# Designing an antibody Fv against a bacterial metallopeptidase family protein

The target was a metallopeptidase family protein from Bacteria.

Target sequence: MDRRHFLELVQEVWDGIPEPFASKLENVVLVVEDEPSVELLRSLGLNPSRDTLFGLYQGVPLTQRGATFANHPPDTITIFYRPLVRRYATEQRLRQEIARTIVHEVAHHFGMSETEIRRLGY

Starting Fv, numbered sequentially along each chain: VH: EVQLVQSGAEVKKPGASVKVSCKASGYTFTDSFIHWVRQAPGQGLEWIGYIDPEDGETTYRRKFQGRVTMTADTSTSTVYMELSSLRSEDTAVYYCARRERKEHYFDYWGQGTLVTVSS VL: DVQVTQSPSSLSASVGDRVTITCRSSQSIQNLLLKNRLSWYLHKPGKAPQLLIYEASKRASGVPDRFSGSGSGTDFTLTISSLQPEDFATYYCQQDYRRLATFGQGTKVEIK

Predicted starting complex, target first:
């Protein structure tokens, strides 16, 4: 699957994420990158020679003192293109895994239990 | 030609419910979403939610969650929007509007249905 | 919530004037495919809204070329190059974030 087709697929999945996850994606920016960097993998305690990453939720750091804005900058979910297309050969499986990746990153960030996520089919 | 034809004007008392219909023609009913938008007197357009006629799945604006119900009848190509626990603030013209599945805009609109909520 | 804010709320103009209306989103509405999910509608009392512009800059079928849209990310503009008598109406921008639509508050264009 080429990158343009993958972008279309990720966008379609993103637009269709249902409640209770949909409301938690307000003010979240979706990004697609080709690969997680070696530096990123190491910073997460992963081995770049063995491990990869399908997606990552990143909040904007709130440690900046003096930021008193009423609105916070949006958080980001990154989906990694090549890890996903290497693992999953069909569009249907890619859709399922992209959705699962987004839901699990959101759930982890917002403290939703793994049991609750599995009960909803993710 | 695509048409969305809505049911006629309604007058309701506070606390009642209203059910507005939107009959679609000129396209395959299940190929598009139907959205609902209202306009109160002197106010702008306010999005309410949408229904997917293919499987009946709905999404409602949080403000309306718990008071609005949308249903679709594929045998008549008709969508219904029911709003319960009516208040005077719900007095508005209610529009249905079509959105093709991969598009992000409303290309065809119903003629509007005036709902008046008064004592 | 992604919000859109229009400016001005109203304006008075004469036939032949150039009219500019702005719409600002609380966050970027450009999607992964670099499409800005912003639309403009014209609305007259007693009539259904009419689509003018989609994807920020594309004219809908049958819309005169005096209507143009521009902008990207968070800042968008509708321009009417030479106002006509039928153009006195209220204009709305509308964004779509994950199929959750939000309209601006509207801009009423009135006869001076």
């Amino acid at each position: 699957m080429d990158r343009r087709h993958f972008l279309e697929l990720v966008q379609e999945v993103w637009d269709g994420i249902p409640e209770p996850f949909a409301s938690k994606l307000e003010n979240v920016v979706l990004v697609v990158e080709d690969e997680p960097s070696v530096e990123l993998l190491r910073s997460l305690g992963l081995n770049p020679s063995r491990d990869t990453l399908f997606g990552l939720y990143q909040g904007v750091p709130l440690t900046q003192r003096g930021a008193t804005f009423a609105n916070h900058p949006p958080d980001t979910i990154t989906i990694f293109y090549r890890p996903l297309v290497r693992r999953y050969a069909t569009e249907q499986r890619l859709r399922q895994e992209i959705a699962r990746t987004i839901v699990h990153e959101v759930a982890h960030h917002f403290g939703m239990s793994e049991t609750e996520i599995r009960r909803l089919g993710y | 030609e695509v048409q969305l034809v809505q049911s006629g004007a309604e007058v309701k008392k506070p606390g009642a419910s209203v059910k507005v219909s939107c009959k679609a023609s000129g396209y395959t009913f299940t190929d598009s979403f139907i959205h609902w938008v209202r306009q109160a007197p002197g106010q702008g357009l306010e999005w309410i939610g949408y229904i997917d006629p293919e499987d009946g799945e709905t999404t409602y604006r949080r403000k309306f969650q718990g008071r609005v119900t949308m249903t679709a009848d594929t045998s008549t190509s008709t969508v219904y929007m029911e709003l319960s626990s009516l208040r005077s603030e719900d007095t508005a013209v209610y529009y249905c509007a079509r959105r093709e599945r991969k598009e992000h805009y409303f290309d065809y609109w119903g003629q509007g249905t005036l709902v008046t909520v008064s004592s | 919530d992604v919000q859109v804010t229009q400016s001005p709320s109203s304006l008075s103009a004469s036939v032949g004037d150039r009219v500019t209306i702005t719409c600002r989103s609380s966050q970027s509405i450009q999607n992964l495919l670099l499409k800005n999910r912003l639309s403009w509608y014209l609305h007259k009392p007693g009539k259904a809204p009419q689509l003018l512009i989609y994807e920020a800059s594309k004219r809908a079928s049958g819309v005169p070329d005096r209507f143009s849209g521009s902008g990207s990310g968070t800042d968008f503009t509708l321009t009417i190059s030479s106002l006509q008598p039928e153009d006195f109406a209220t204009y709305y921008c509308q964004q779509d974030y994950r199929r959750l639509a939000t309209f601006g508050q509207g801009t009423k264009v009135e006869i001076k």

All structures and outcomes described here were predicted by a model, and none was measured in an experiment.

## The VL loops around target D15

Round 1 tested VL R99→Y, and predicted affinity decreased sharply. The arginine, in CDR-L3, had only grazed target D15, yet with tyrosine the Fv could not be placed reliably on the target. So slight a contact hardly explained the loss, although a flexible, positive side chain may have suited this acidic neighbourhood better than an aromatic ring. The starting design remained the incumbent, the best design so far.

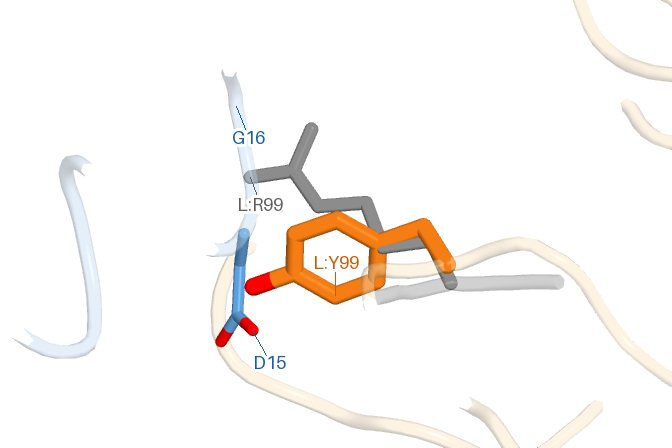
VL R99→Y beside target D15 and G16, with the old side chain in gray, the new one in orange and target residues in blue. Here and below, any dashes link polar atoms that lie close in one sampled model; the text follows the consensus of the predictions, so the two can differ.

In round 2, VL L33→K + VL R37→F + VL R99→H gave a much lower predicted affinity and was discarded. In CDR-L1, VL L33 had rested against target L7 and E8, while VL R37 had formed a salt bridge with target D15. The variant had no dependable binding geometry. Losing a hydrophobic contact or a charge pair could each have hurt, but the mutations' effects could not be separated.

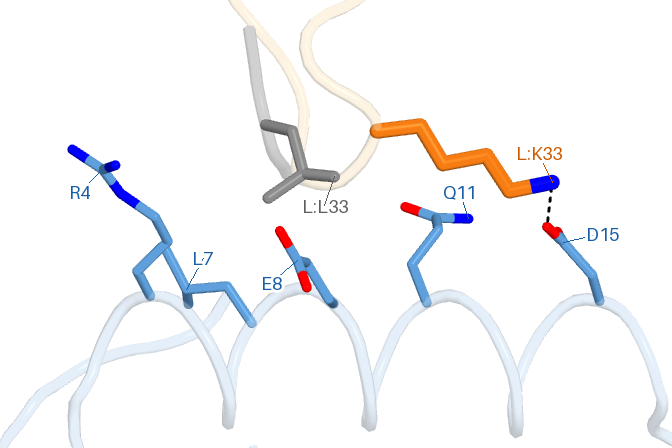
VL L33→K with target R4, L7, E8, Q11 and D15.

Round 3 combined VH K102→R + VL R37→S + VL Y97→G, and predicted affinity decreased steeply. VH K102, in CDR-H3, had paired with target E12, and VL R37 with target D15. VL Y97, in CDR-L3, had lain against target L25 and hydrogen-bonded to the backbone of target L25 and V28. The new complex was too uncertain to interpret. Arginine preserved the VH charge, whereas serine and glycine stripped away contacting side chains, which was plausibly more disruptive. The incumbent stayed.

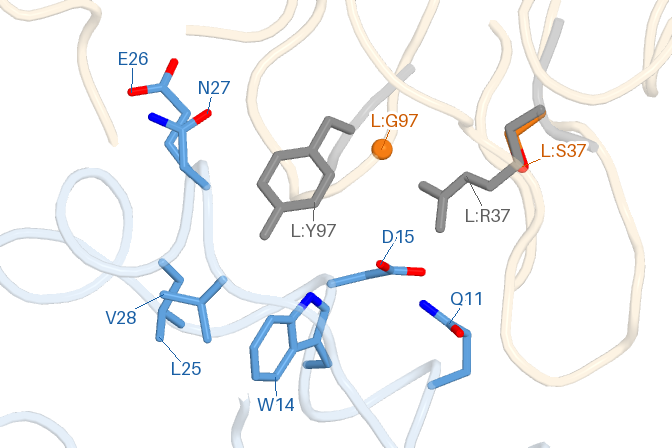
VL Y97→G + VL R37→S near target Q11, W14, D15 and L25 through V28.

## CDR-L1 and target Q11

Round 4 brought VL I29→L + VL N31→D, and predicted affinity increased greatly. VL position 29 made no lasting target contact before or after, and VL D31 sat against target Q11 as the asparagine had. Elsewhere, VL R37 gained contact with target Q11, and VL Y97 lost its hydrogen bond to the target L25 backbone. These small shifts did not account for the gain, which may have come from a better-shaped CDR-L1. Both mutations entered the incumbent, with neither earning the credit alone.

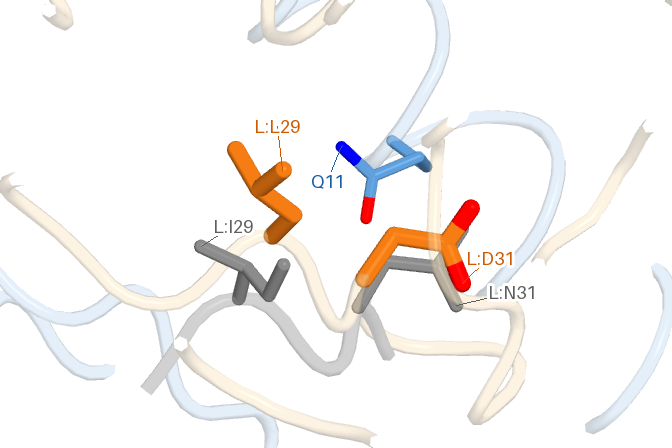
VL N31→D + VL I29→L, shown with target Q11.

With VL D31→L in round 5, predicted affinity was far lower. The aspartate had touched target Q11, while the leucine variant found no convincing position on the target. This single mutation showed that the residue at VL 31 mattered in itself. A small polar side chain probably suited the neighbouring glutamine, or the loop's own structure, better than a hydrophobic one. Aspartate was retained.

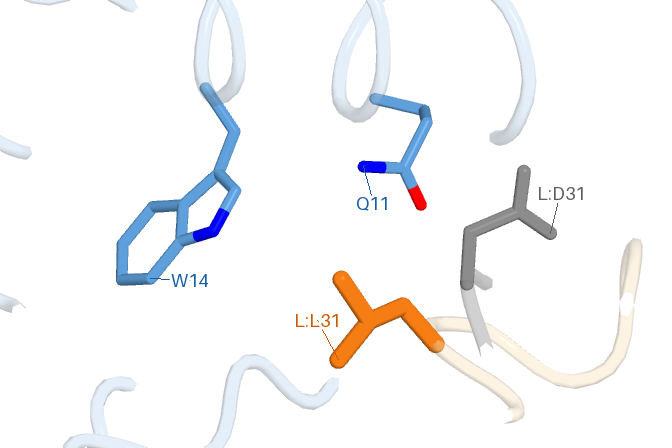
VL D31→L beside target Q11 and W14.

Round 6 tried VL L32→V + VL R99→K + VL L100→F, and predicted affinity decreased. VL L32 had nestled among target V10, Q11, L30, V31 and V32. The shorter valine kept the backbone hydrogen bond to target Q11 and picked up target L7, but lost target V10 and V31.

In CDR-L3, VL K99 exchanged the arginine's contact with target D15 for one with target A22 and a hydrogen bond to the target I17 backbone. VL F100 met target S23 and E26, where leucine had lacked a steady partner. VL Q27 also reached target N27, and VL Y97 bonded to the target L30 backbone. Poorer filling of the hydrophobic patch might have outweighed these additions, though no mutation was isolated. None was kept.

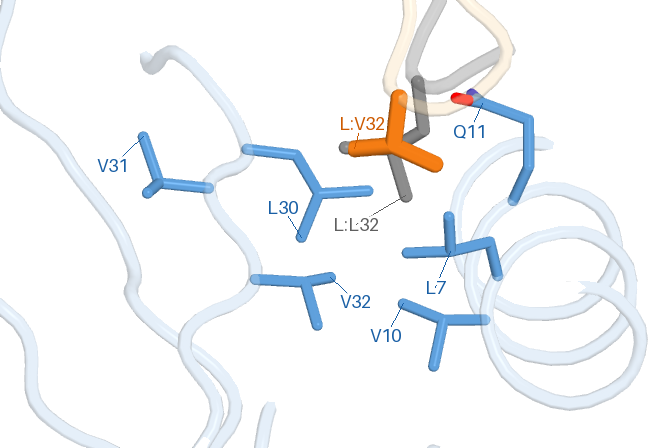
VL L32→V among target L7, V10, Q11, L30, V31 and V32.

## CDR-L3 and the target surface from W14 to E26

In round 7, VL Y97→V + VL R98→H left predicted affinity much lower. In the incumbent, VL Y97 hydrogen-bonded to target W14, while VL R98 lay along target W14, D15 and A22 and bonded to the A22 backbone. The variant could not be positioned with confidence. Valine has no side-chain hydrogen-bonding group, and histidine lacks arginine's reach and dependable charge, so either could have contributed. The pair was dropped.

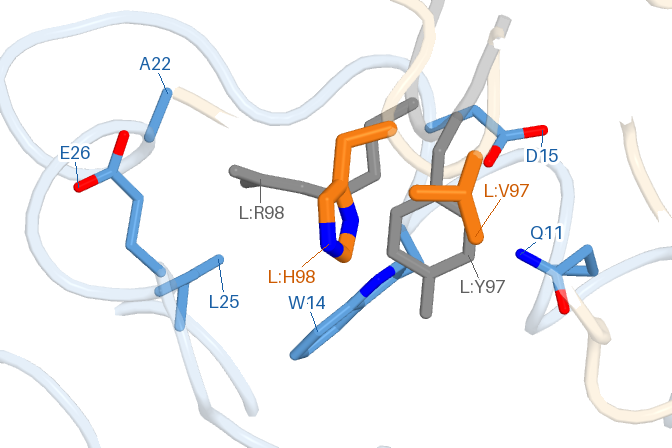
VL R98→H + VL Y97→V laid onto the earlier design's pose, near target W14, D15, A22 and L25.

Round 8 paired VL D31→E + VL Y97→H, with a large decrease in predicted affinity. VL E31 still touched target Q11. VL H97 replaced the tyrosine's bond to target W14 with one to the target L25 backbone, and leaned on target E26. Since both positions stayed engaged, the contacts left the size of the loss unexplained. The incumbent was unchanged.

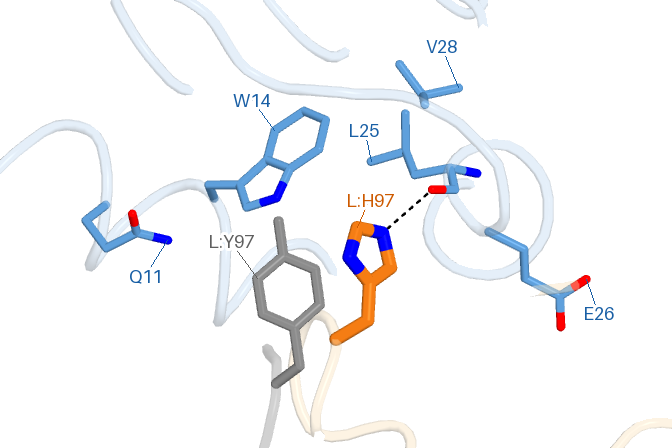
VL Y97→H with target Q11, W14, L25, E26 and V28.

Round 9 introduced VL L100→R, and predicted affinity was higher. Leucine had made no consistent contact, whereas arginine formed a salt bridge with E19 in a target loop. As the only mutation, it could take the credit, most likely because its long, positive side chain reached a carboxylate that leucine could not pair with. This variant became the incumbent.

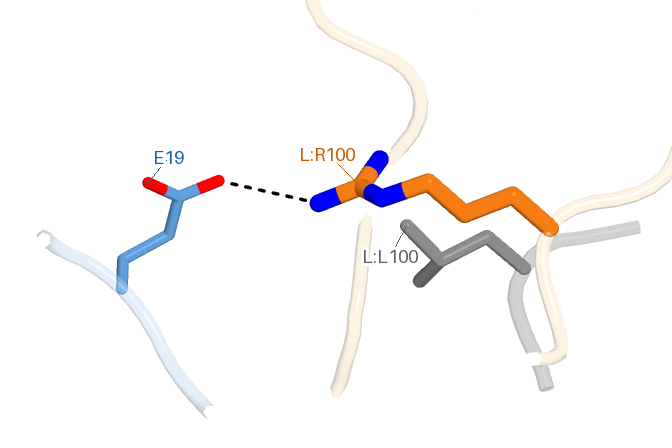
VL L100→R beside target E19.

After VL R37→S + VL R98→Y in round 10, predicted affinity decreased markedly. VL R37 had contacted target Q11 and paired with target D15. VL R98 had stretched across target W14, D15, A22 and L25, bonding to the A22 backbone. No trustworthy complex emerged for the variant, which was rejected. Removing both positive charges near target D15 was a plausible cause, although the side-chain shapes changed too.

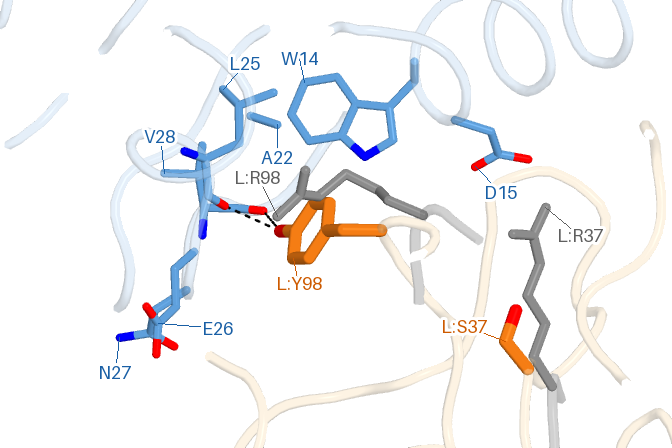
VL R98→Y + VL R37→S near target W14, D15, A22 and L25 through V28.

Round 11 tested VL R98→G + VL R100→I, and predicted affinity was far lower. Glycine removed the side chain that had spanned target W14, D15, A22 and L25, and isoleucine could not replace the salt bridge to target E19. The variant's placement was unresolved, so these losses were inferred from chemistry. Both arginines stayed in the incumbent.

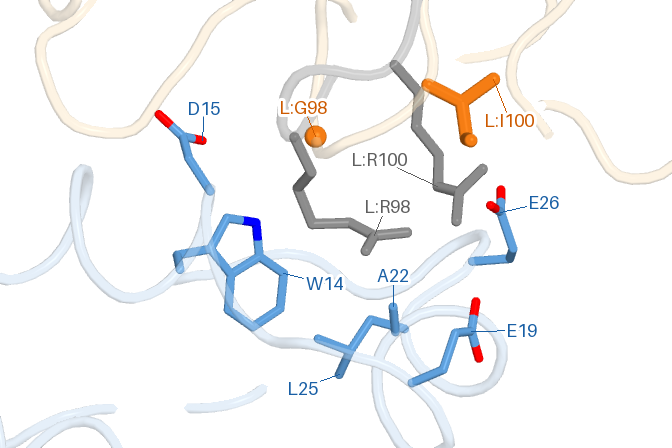
VL R98→G + VL R100→I laid onto the earlier design's pose, with target W14, D15, E19, A22 and L25.

## CDR-L3, the target backbone from L25 to V28, and target E19

Round 12 combined VH H104→N + VL L34→G + VL Y97→R, and predicted affinity increased. VH H104, in CDR-H3, had only brushed target D15, and the asparagine had no stable contact. VL position 34, in CDR-L1, had none in either form. In this incumbent VL Y97 had bonded to the target V28 backbone, and arginine extended that bonding to the backbone of target L25 and E26. VL Q27 also gained a hydrogen bond to the target E26 backbone.

Arginine can donate hydrogen bonds to neighbouring backbone carbonyls, which offered a reasonable explanation, but the other mutations could have helped through loop shape. All three were carried forward.

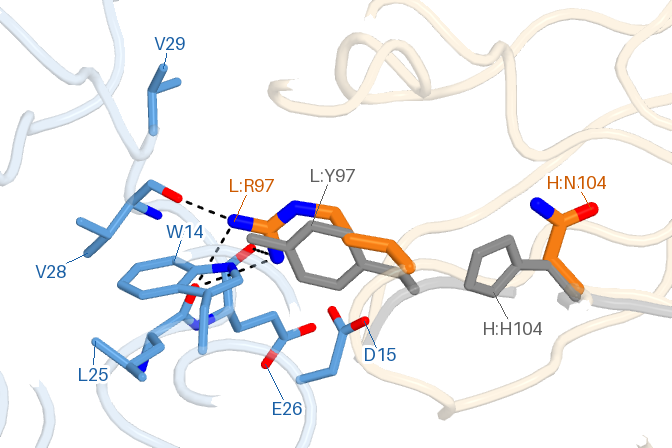
VL Y97→R + VH H104→N near target W14, D15, L25, E26 and V28.

In round 13, VL D31→L + VL R97→Y + VL R100→A produced a much lower predicted affinity. The outgoing residues had respectively touched target Q11, bonded to the backbone of target L25, E26 and V28, and paired with target E19. The variant had no reliable bound arrangement and was set aside. Leucine at VL 31 had been harmful alone in round 5, so it may have explained much of this loss.

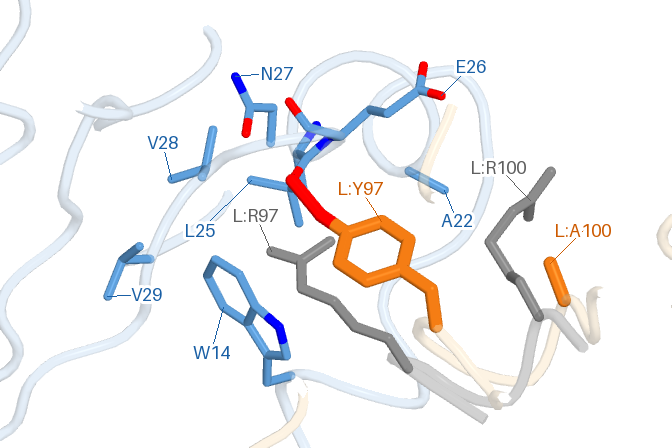
VL R97→Y + VL R100→A with target W14, A22 and L25 through V29.

Round 14 tried VL D31→N + VL R97→Y + VL R100→L, and predicted affinity decreased greatly. All three were returns to starting residues. VL N31 still met target Q11, but VL Y97 only skimmed target W14 and V28, and VL L100 had no steady partner. Also lost were the salt bridge from VH R62 to target E26, the VL Q27 bond to the target E26 backbone, and the VL R37 contact with target Q11. The damage thus seemed to spread beyond the mutated sites, and the incumbent held.

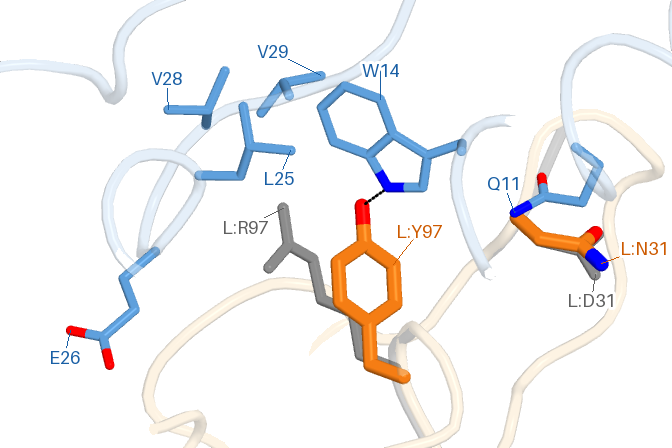
VL R97→Y + VL D31→N near target Q11, W14, L25, E26 and V28.

With VL R100→Y in round 15, predicted affinity was lower. Tyrosine hydrogen-bonded to target E19 in place of the salt bridge and rested against target E26. VL Q27 gained contact with target N27, while VL R97 lost its bond to the target L25 backbone. A neutral hydrogen bond apparently could not substitute for the charge pair, consistent with round 9. Arginine was kept.

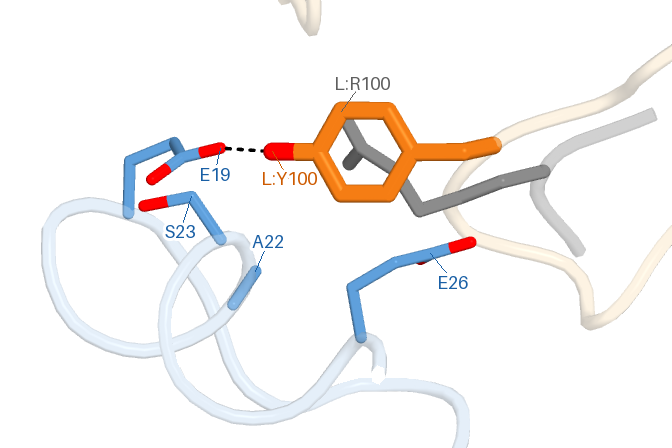
VL R100→Y beside target E19, A22, S23 and E26.

## The interface as a whole

The best design was the incumbent from round 12, carrying VH H104→N + VL I29→L + VL N31→D + VL L34→G + VL Y97→R + VL L100→R. Its predicted affinity was far higher than that of the starting Fv, and its interface was modelled with confidence.

Final Fv: VH: EVQLVQSGAEVKKPGASVKVSCKASGYTFTDSFIHWVRQAPGQGLEWIGYIDPEDGETTYRRKFQGRVTMTADTSTSTVYMELSSLRSEDTAVYYCARRERKENYFDYWGQGTLVTVSS VL: DVQVTQSPSSLSASVGDRVTITCRSSQSLQDLLGKNRLSWYLHKPGKAPQLLIYEASKRASGVPDRFSGSGSGTDFTLTISSLQPEDFATYYCQQDRRRRATFGQGTKVEIK

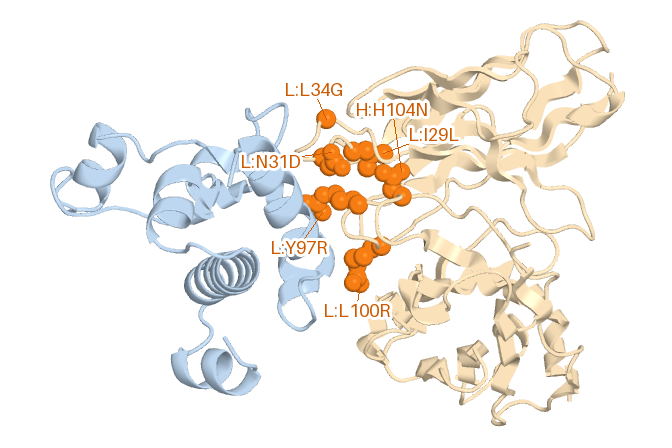
The whole final complex, with the target in pale blue, the Fv in pale orange and side chains that differ from the start as orange spheres.

The predictions favored an interface carried mostly by VL, with framework residue VH R62 adding a salt bridge to target E26. In CDR-L1, they favored aspartate at VL 31 against target Q11, leucine at VL 32 in the patch formed by target V10 and L30 through V32, leucine at VL 33 beside target L7, and arginine at VL 37 opposite target D15.

In CDR-L3, they favored long, positive hydrogen-bond donors: VL R97 for the backbone of target L25, E26 and V28, VL R98 across target W14, D15 and L25, VL R99 beside target D15, and VL R100 for target E19. Single mutations supported the choices at VL 31, 99 and 100, while the other VL preferences rested on combined changes.

The predictions argued against leucine at VL 31, tyrosine at VL 99, and leucine or tyrosine at VL 100. With less certainty about individual causes, they also disfavored shortening VL L32, putting a charge at VL 33, and replacing the arginines at VL 37, 97 or 98 with small or aromatic residues.